The target was a YhbY family RNA-binding protein from Pseudomonadota.

Target sequence: MIELTIDQRKALRAEAHHLNPVASIGQNGLTPAVLKEIDGALKAHALIKVKLQGIEREVRPAMFAEICTALACAQVQHIGNILILWREKPEVEKPVAAKPTNRRTAKPKTKKQAAAALEHRRKSTR

Starting nanobody, numbered sequentially along the chain: QVQLVESGGGLVQAEGSLRLSCLVSGDIDGILTMGWYRQAPGKQREFVARIDFADNIEYADSVRGRFTISKDNSKKTLYLQMGSLQPEDTAVYYCRLLKNRSYWGQGTQVTVSS

The two are predicted to dock like this:
């Protein structure tokens, strides 16, 4: 579970004000599938709302805490049947998986240049 | 729906041991915590031990080191191994399961004689 300072919490609550819930937890409780869905939402958005449906009021604080322990996220706010969660997104190696400034220079030009050089050499040896 | 049935209680002499079982019937998906509580005559029900879905375990200070909570998911059973029992451990022991609400068993009596 991540601890927030007072200032961090205030800022996150303000940012969360306009968000719509992106996930819900129903009467089946905090299942592995639900945890996976919430984890995915945190990875995508960092700050999310989760709606509770059919979860008794006495259970909600414990559920909030367990989610944040399990997913290493912060409790931003609990209002009624809405949980607001935050987790700093990991540093993402974006589509730079195509690391390859090399790609353009290595393939077409190199093969073309090699072919041209080879042809030139053959002619000069005659 | 979830139902809980405790067993394993009984009369035991001080310094003795008992193992309580709590059989869970119904859908066990989505369980947040499972645990044991006890209530002695004339007292409020008190926490004894709990285990959450990530297998984190917590004990009341009065039983730490003497009691061990465990579970066997294949048998849908929660256990409480109670050792070094004292007369003060005399109570009705209840299994609790937290999911979308609290579920409680009917309780099993443990009596420790001096």
């Amino acid at each position: 579970m991540i601890e927030l300072t007072i200032d961090q919490r205030k800022a996150l609550r303000a940012e969360a004000h306009h968000l719509n819930p992106v996930a819900s937890i129903g009467q089946n409780g905090l299942t592995p599938a639900v945890l996976k869905e919430i984890d995915g939402a945190l990875k995508a958005h960092a700050l999310i709302k989760v709606k509770l449906q059919g979860i008794e009021r006495e259970v909600r604080p414990a559920m909030f805490a367990e989610i944040c322990t399990a997913l290493a996220c912060a409790q931003v706010q609990h209002i009624g049947n809405i949980l607001i969660l935050w987790r700093e997104k990991p540093e993402v190696e974006k589509p730079v998986a195509a690391k390859p400034t090399n790609r353009r220079t290595a393939k077409p030009k190199t093969k073309k240049q090699a072919a041209a050089a080879l042809e030139h050499r053959r002619k000069s040896t005659r | 729906q979830v139902q809980l049935v405790e067993s394993g209680g009984g009369l035991v002499q001080a310094e003795g041991s008992l193992r309580l079982s709590c059989l869970v019937s119904g859908d066990i998906d989505g369980i947040l915590t499972m645990g044991w509580y006890r209530q002695a005559p004339g007292k409020q029900r008190e926490f004894v031990a709990r285990i959450d879905f990530a297998d984190n375990i917590e004990y009341a200070d009065s039983v730490r080191g003497r009691f061990t909570i465990s579970k066997d998911n294949s048998k849908k059973t929660l256990y409480l191994q109670m050792g070094s029992l004292q007369p003060e451990d005399t109570a009705v022991y209840y299994c609790r399961l937290l999911k979308n609400r609290s579920y409680w068993g009917q309780g099993t009596q443990v009596t420790v004689s001096s």

All structures and binding outcomes here were computed, not measured.

The first trial was N100D, in the binder's CDR3. N100 rested against target Q27 and shared a backbone-to-backbone hydrogen bond with target E56. The predicted effect on binding, judged against the starting design, was a large reduction. The variant could not be placed reliably on the target, perhaps because a new negative charge was unwelcome near the acidic E56. The starting design remained the current lead.

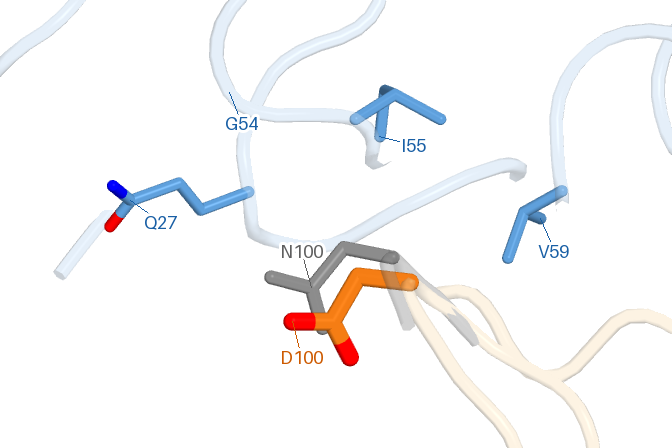
N100D, with the old side chain in gray, the new one in orange, and target Q27, G54, I55 and V59 in blue. These views use one predicted model apiece and draw its polar contacts as dashes; the description keeps to bonds found in a majority of the models.

The next trial, L98D, replaced a CDR3 leucine that leaned on target V59. The variant was predicted to bind about as strongly as the current lead, and it was not kept. The aspartate found no lasting partner on the target, so the leucine's hydrophobic contact had apparently contributed little.

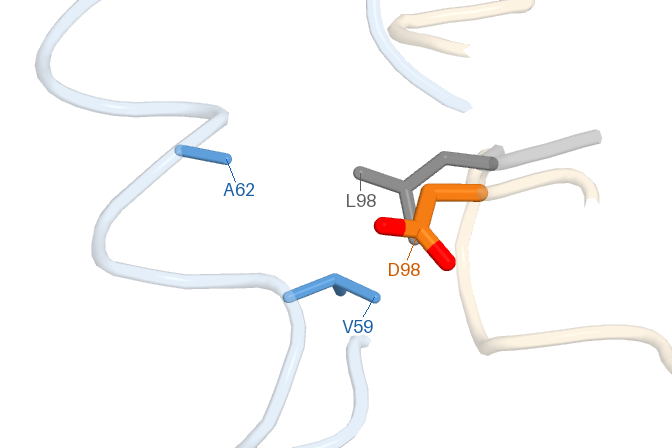
L98D beside target V59 and A62.

F53L+S102Y changed two loops at once. In CDR2, F53 lay against target E66 and A70, while in CDR3, S102 hydrogen-bonded to target E58. With both substitutions in place, the modeled target was engaged far worse than by the current lead. No dependable binding arrangement emerged. Losing a ring at 53 or adding one at 102 could each have spoiled the fit, and the trial did not separate them.

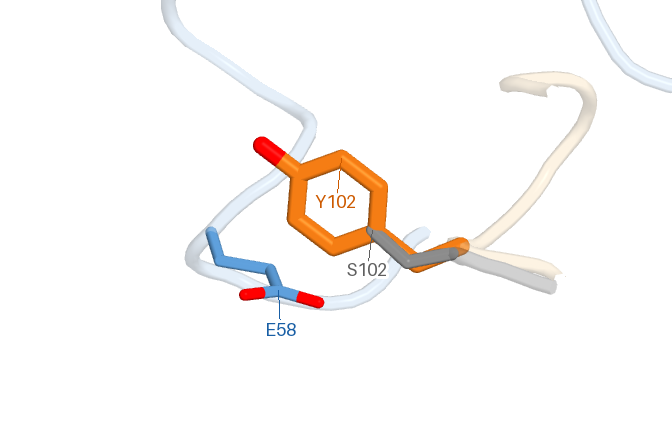
S102Y near target E58, with the variant laid onto the earlier design's pose.

R101K exchanged one basic residue for another in CDR3, where the arginine lay along target E56 and formed a salt bridge with it. The modeled complex suggested essentially unchanged binding, and the current lead kept its arginine. Lysine still touched E56 but made no salt bridge, which suggested that this particular ion pair was dispensable.

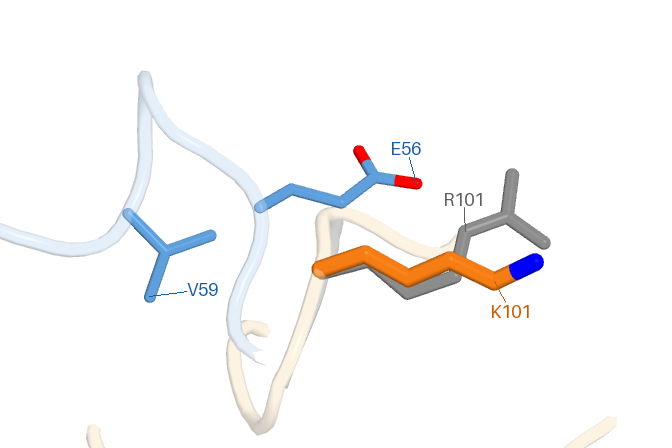
R101K beside target E56 and V59.

L98F returned to the binder leucine that touched target V59. When this substitution was applied, predicted binding fell far below that of the current lead. The variant had no convincing position on the target. Since the smaller aspartate had been tolerated here, the likely trouble was a rigid ring too large for the space.

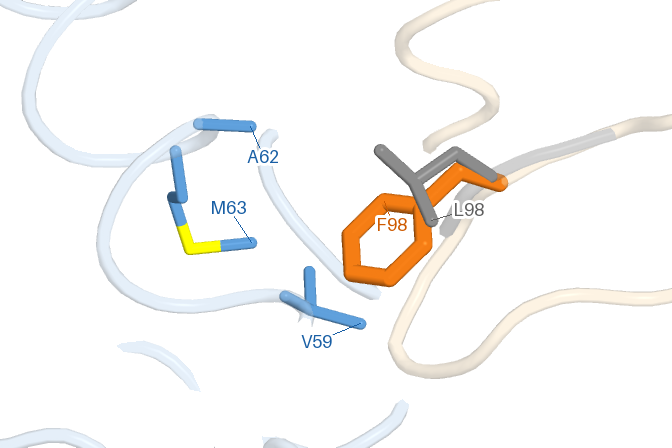
L98F laid onto the earlier design's pose, with target V59, A62 and M63.

G30T added a side chain to a CDR1 glycine that skimmed the target loop from N28 to T31. Its computed effect was unfavorable, and the current lead stood. The threonine only grazed target P32. Binder L32 lost target M63 and E66, binder D52 no longer sat near E66, and binder T33 gained both contact and a hydrogen bond with that glutamate. The added bulk seemed to have shifted the binder into a poorer position.

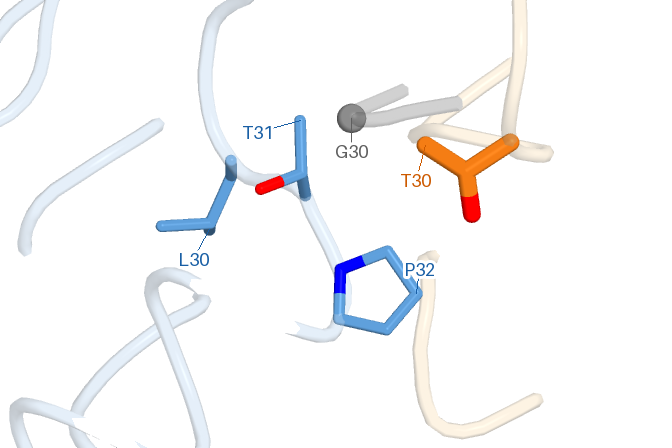
G30T with target L30, T31 and P32, the old binder laid onto the new pose.

T33I altered a CDR1 threonine that had no consistent target contact in the current lead. The predicted effect on binding was an improvement, and T33I was carried forward. The isoleucine lightly brushed target A62 and E66. A larger nonpolar side chain may have extended the hydrophobic surface beside binder L32, although such faint contacts did not fully explain the gain.

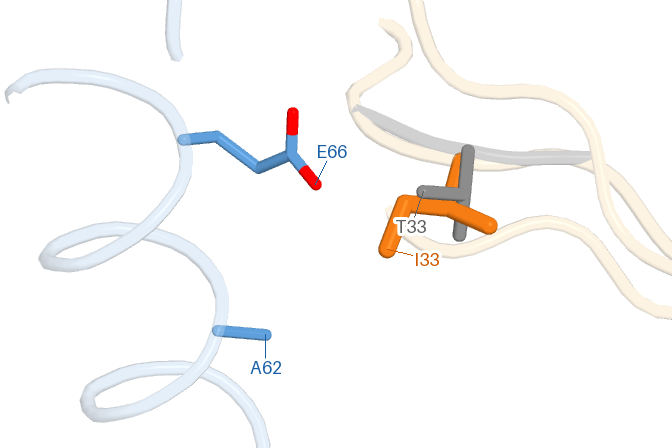
T33I beside target A62 and E66.

S102T added a methyl group to the CDR3 serine that hydrogen-bonded to target E58. This variant was expected to bind about as strongly as the current lead, and it was not adopted. Threonine retained a hydroxyl and the same hydrogen bond, so a small branch evidently fitted without adding much.

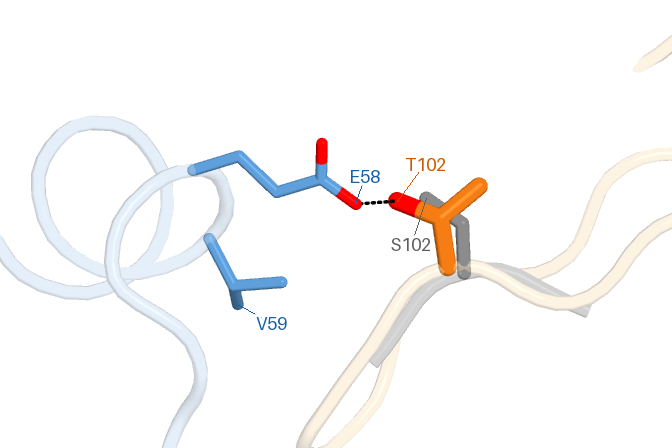
S102T beside target E58 and V59.

L32Y+N56G came next. In CDR1, L32 nestled against target L30, M63 and E66, whereas N56 in CDR2 only just reached target T69. With the pair in place, predicted engagement was far worse than for the current lead. Neither new residue held a target contact. Binder I31 gained packing and a backbone hydrogen bond with target L30, but binder F53 lost target A70. A tyrosine too large and polar for the leucine's site was a plausible cause, though N56G could not be cleared.

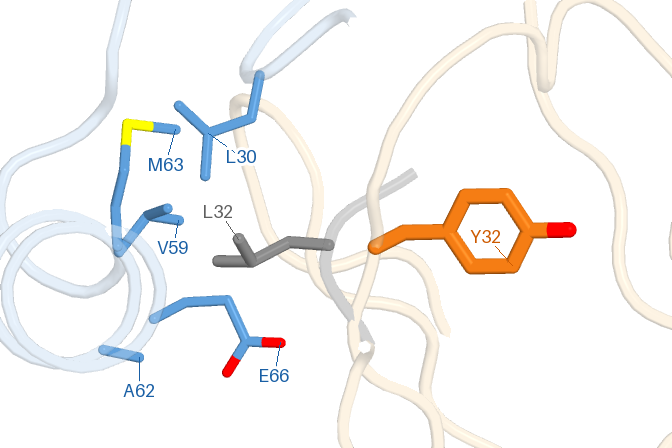
L32Y among target L30, V59, A62, M63 and E66.

D29E+G30D changed neighbors in CDR1, where D29 touched target T31 and G30 skimmed the same target loop. The modeled complex suggested much looser binding than for the current lead. No well-defined placement was found. Crowding at position 30 would have matched the G30T result, but the added charge or the longer side chain at 29 might also have mattered.

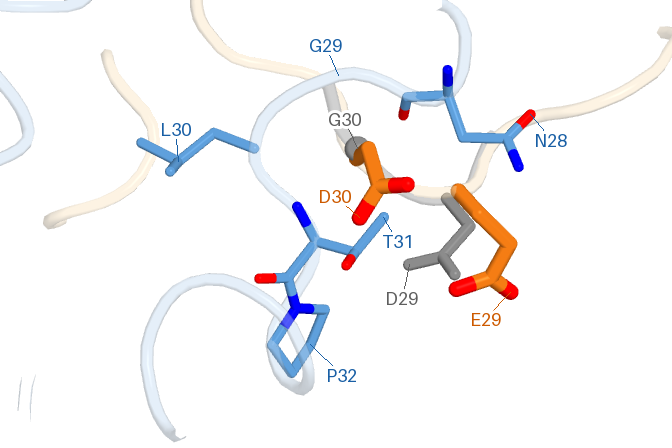
D29E+G30D laid onto the earlier design's pose, along target N28 through P32.

R101H+S102R replaced the binder arginine paired with target E56 and the serine bonded to target E58. When both were applied to the current lead, computed binding dropped sharply. The binder's position became uncertain, even though arginine near a glutamate might have seemed a natural match. Its length may have been hard to accommodate at 102, or the shorter, mostly neutral histidine may have served poorly at 101.

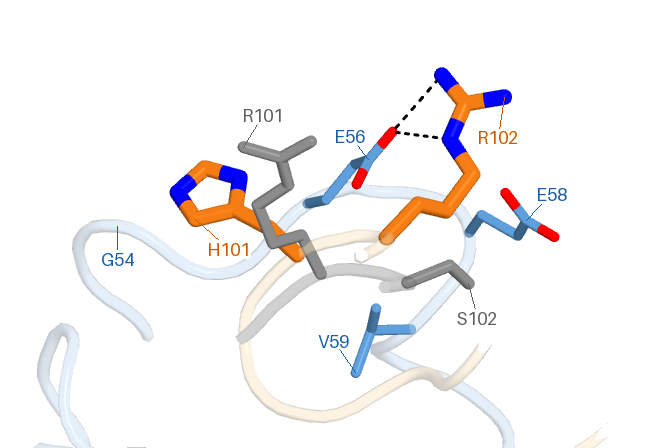
R101H+S102R with target G54, E56, E58 and V59.

D29G+S102I removed the CDR1 side chain that touched target T31 and the CDR3 hydroxyl that bonded to target E58. The computed effect was favorable, and both substitutions joined T33I in the current lead. Binder G29 grazed target N28, I102 lay against target E58, and binder L98 lost its contact with target V59. Isoleucine may have covered the glutamate's nonpolar stem, while glycine may have let CDR1 relax or removed an unhelpful negative charge. Neither could be credited alone.

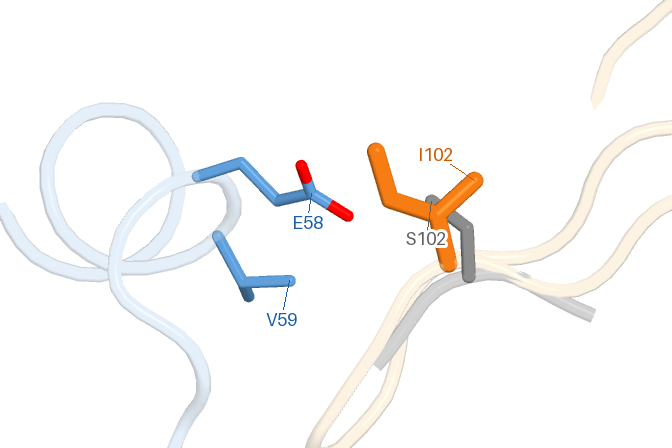
S102I beside target E58 and V59.

G30S put a small polar side chain on the binder glycine, which still ran lightly along target N28 through T31. The predicted effect, judged against the current lead, was a large reduction in binding. No trustworthy complex formed in the model. Together with G30T, this suggested that the loops passed too closely for a side chain, or that CDR1 needed a backbone shape that glycine adopts most easily.

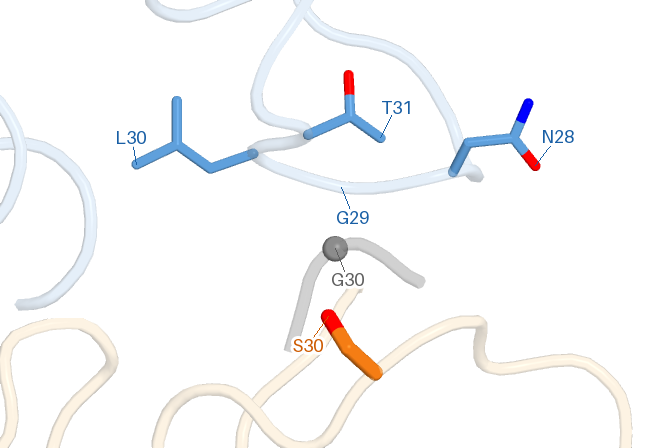
G30S laid onto the earlier design's pose, with target N28, G29, L30 and T31.

I102W replaced the CDR3 isoleucine resting on target E58. The variant was predicted to bind far less strongly than the current lead. It could not be positioned with any certainty. Serine, threonine and isoleucine had all been accommodated here, so tryptophan probably exceeded a size limit, a reading also consistent with the pairs containing tyrosine or arginine at 102.

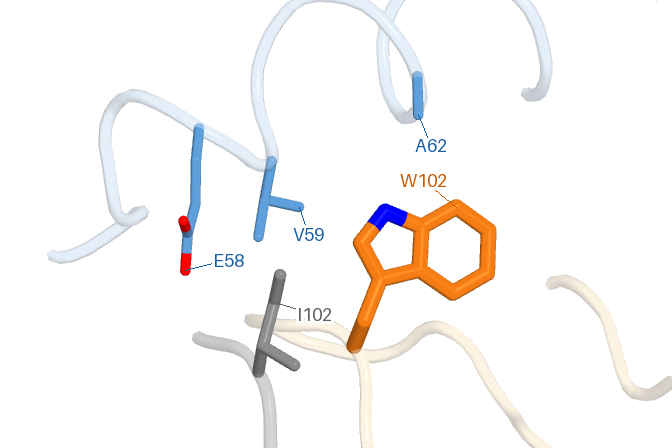
I102W beside target E58, V59 and A62.

F53S+N100G shortened two binder side chains. By now F53 contacted target L30, L35 and A70, while N100 retained its contact with target Q27 and its backbone bond to target E56. With these substitutions in place, the modeled target was engaged far worse than by the current lead. No clear binding mode remained. Serine could have left the hydrophobic patch uncovered, and glycine could have made CDR3 too flexible, but their shares were unknown.

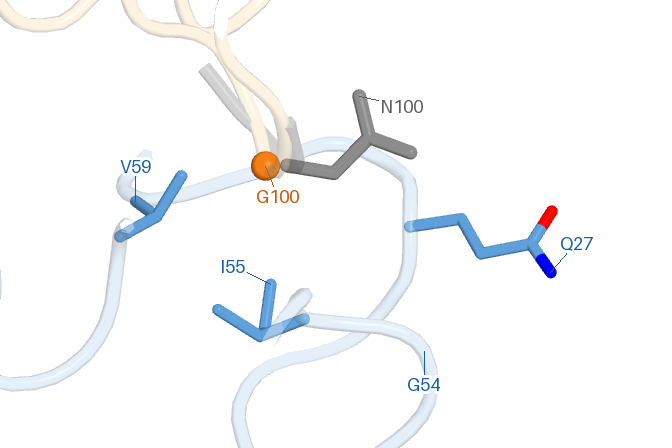
N100G laid onto the earlier design's pose, with target Q27, G54, I55 and V59.

N100I changed only that asparagine, the partner of target Q27 and E56. The modeled complex suggested much looser binding than for the current lead. Yet isoleucine kept both interactions and also reached target I55. The losses lay elsewhere: binder L32, I33 and F53 came away from target A62, E66 and L30, respectively. The branched side chain may have tilted the binder, gaining a local contact at the expense of the other loops.

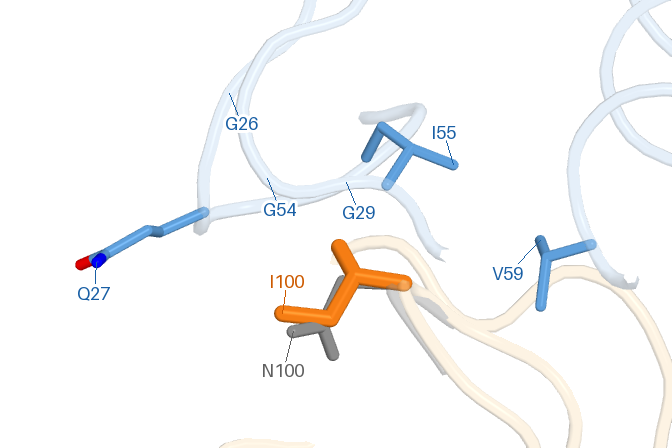
N100I among target G26, Q27, G29, G54, I55 and V59.

D27E+R101E lengthened a CDR1 aspartate that brushed target N28 and reversed the charge of the arginine paired with target E56. When the pair was applied to the current lead, predicted binding went down steeply. The model offered no reliable arrangement. Repulsion between binder E101 and target E56 was a likely cause, consistent with the tolerance for lysine, although D27E was never tested alone.

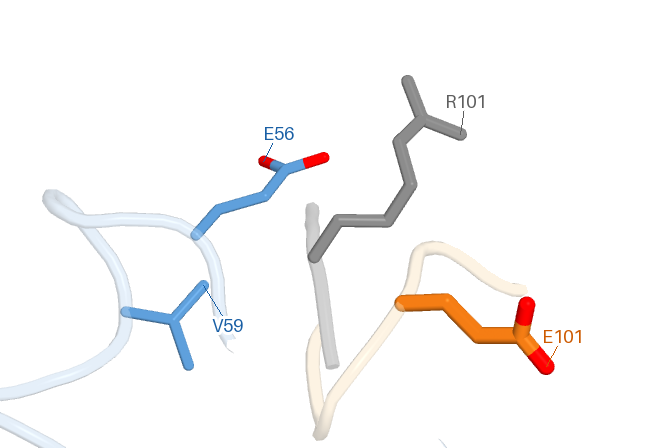
R101E beside target E56 and V59.

D52S altered a CDR2 aspartate that sat against target E66, a residue of the same charge. The computed effect was favorable for binding, and D52S became part of the current lead. The serine formed a hydrogen bond with E66. The gain probably came from replacing a repulsion between two carboxylates with a small, neutral hydrogen-bond donor.

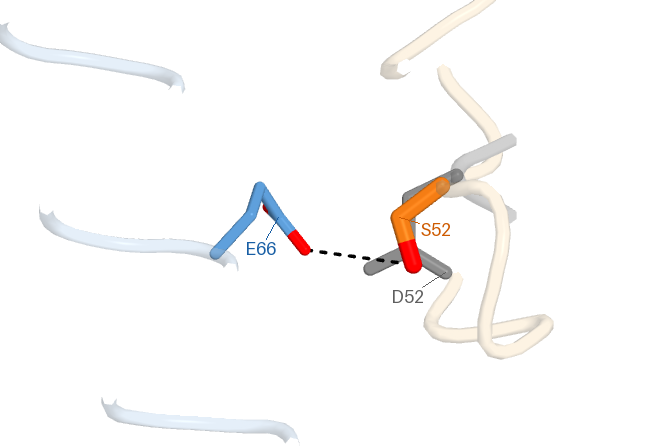
D52S beside target E66.

G30A added a single methyl group where the binder glycine skimmed target N28 through T31. The predicted effect, judged against the current lead, was a large reduction in binding. Alanine grazed only N28 and T31. Binder L98 regained target V59, but S52 lost its hydrogen bond to target E66, and F53 lost target E66 and A70. Even this small addition in CDR1 seemed enough to pull CDR2 away from the target helix.

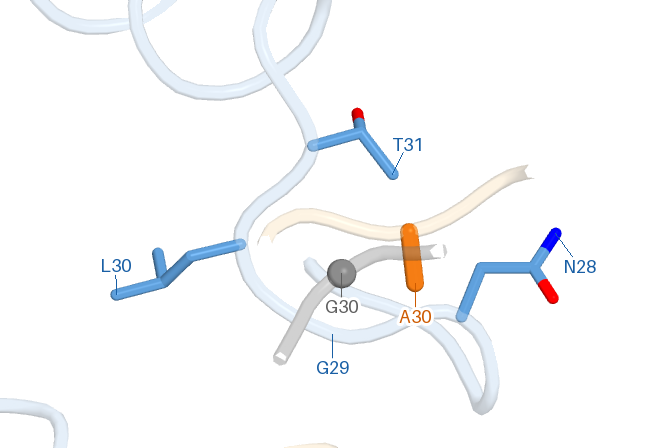
G30A with target N28, G29, L30 and T31.

The best design overall carried D29G+T33I+D52S+S102I. It was predicted to bind far better than the starting nanobody, and its interface was modeled with confidence.

Final sequence: QVQLVESGGGLVQAEGSLRLSCLVSGDIGGILIMGWYRQAPGKQREFVARISFADNIEYADSVRGRFTISKDNSKKTLYLQMGSLQPEDTAVYYCRLLKNRIYWGQGTQVTVSS

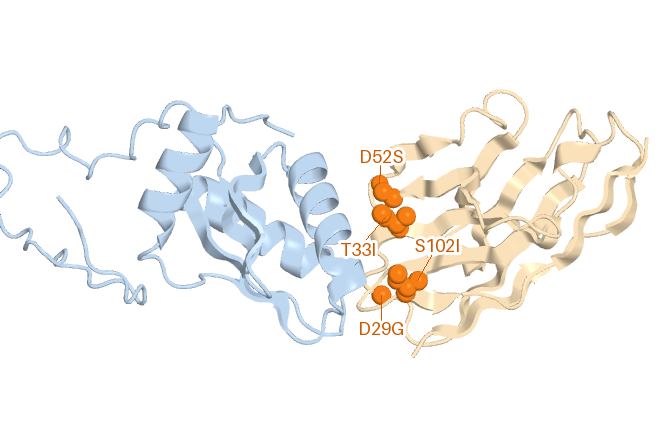
The whole final complex, with the target in pale blue, the binder in pale orange, and side chains that differ from the start as orange spheres.

Taken together, the predictions favored a binder that covered the target's hydrophobic patch with closely fitted nonpolar side chains. Binder L32 lay against target L30, A62, M63 and E66, and binder F53 against target L30, L35, E66 and A70, although both binder positions had been varied only in pairs. Around target E66, the preference was for isoleucine at binder position 33 and a small neutral donor, serine, at 52. In CDR3, K99 touched target N28, asparagine was the best residue tried at 100 for meeting target Q27 and E56, and either arginine or lysine served at 101 opposite E56. Position 102 suited a small or medium side chain, and isoleucine there was favored together with glycine at 29, though neither was among the final design's firm contacts.

The predictions also favored keeping glycine at binder position 30, where even alanine was costly. They argued against acidic residues at 52, 100 and probably 101, near the target's glutamates, and against large aromatic rings at 98, 102 and probably 32. A new local contact was not worth having in these models if it came with L32 or F53 slipping from its place on the target.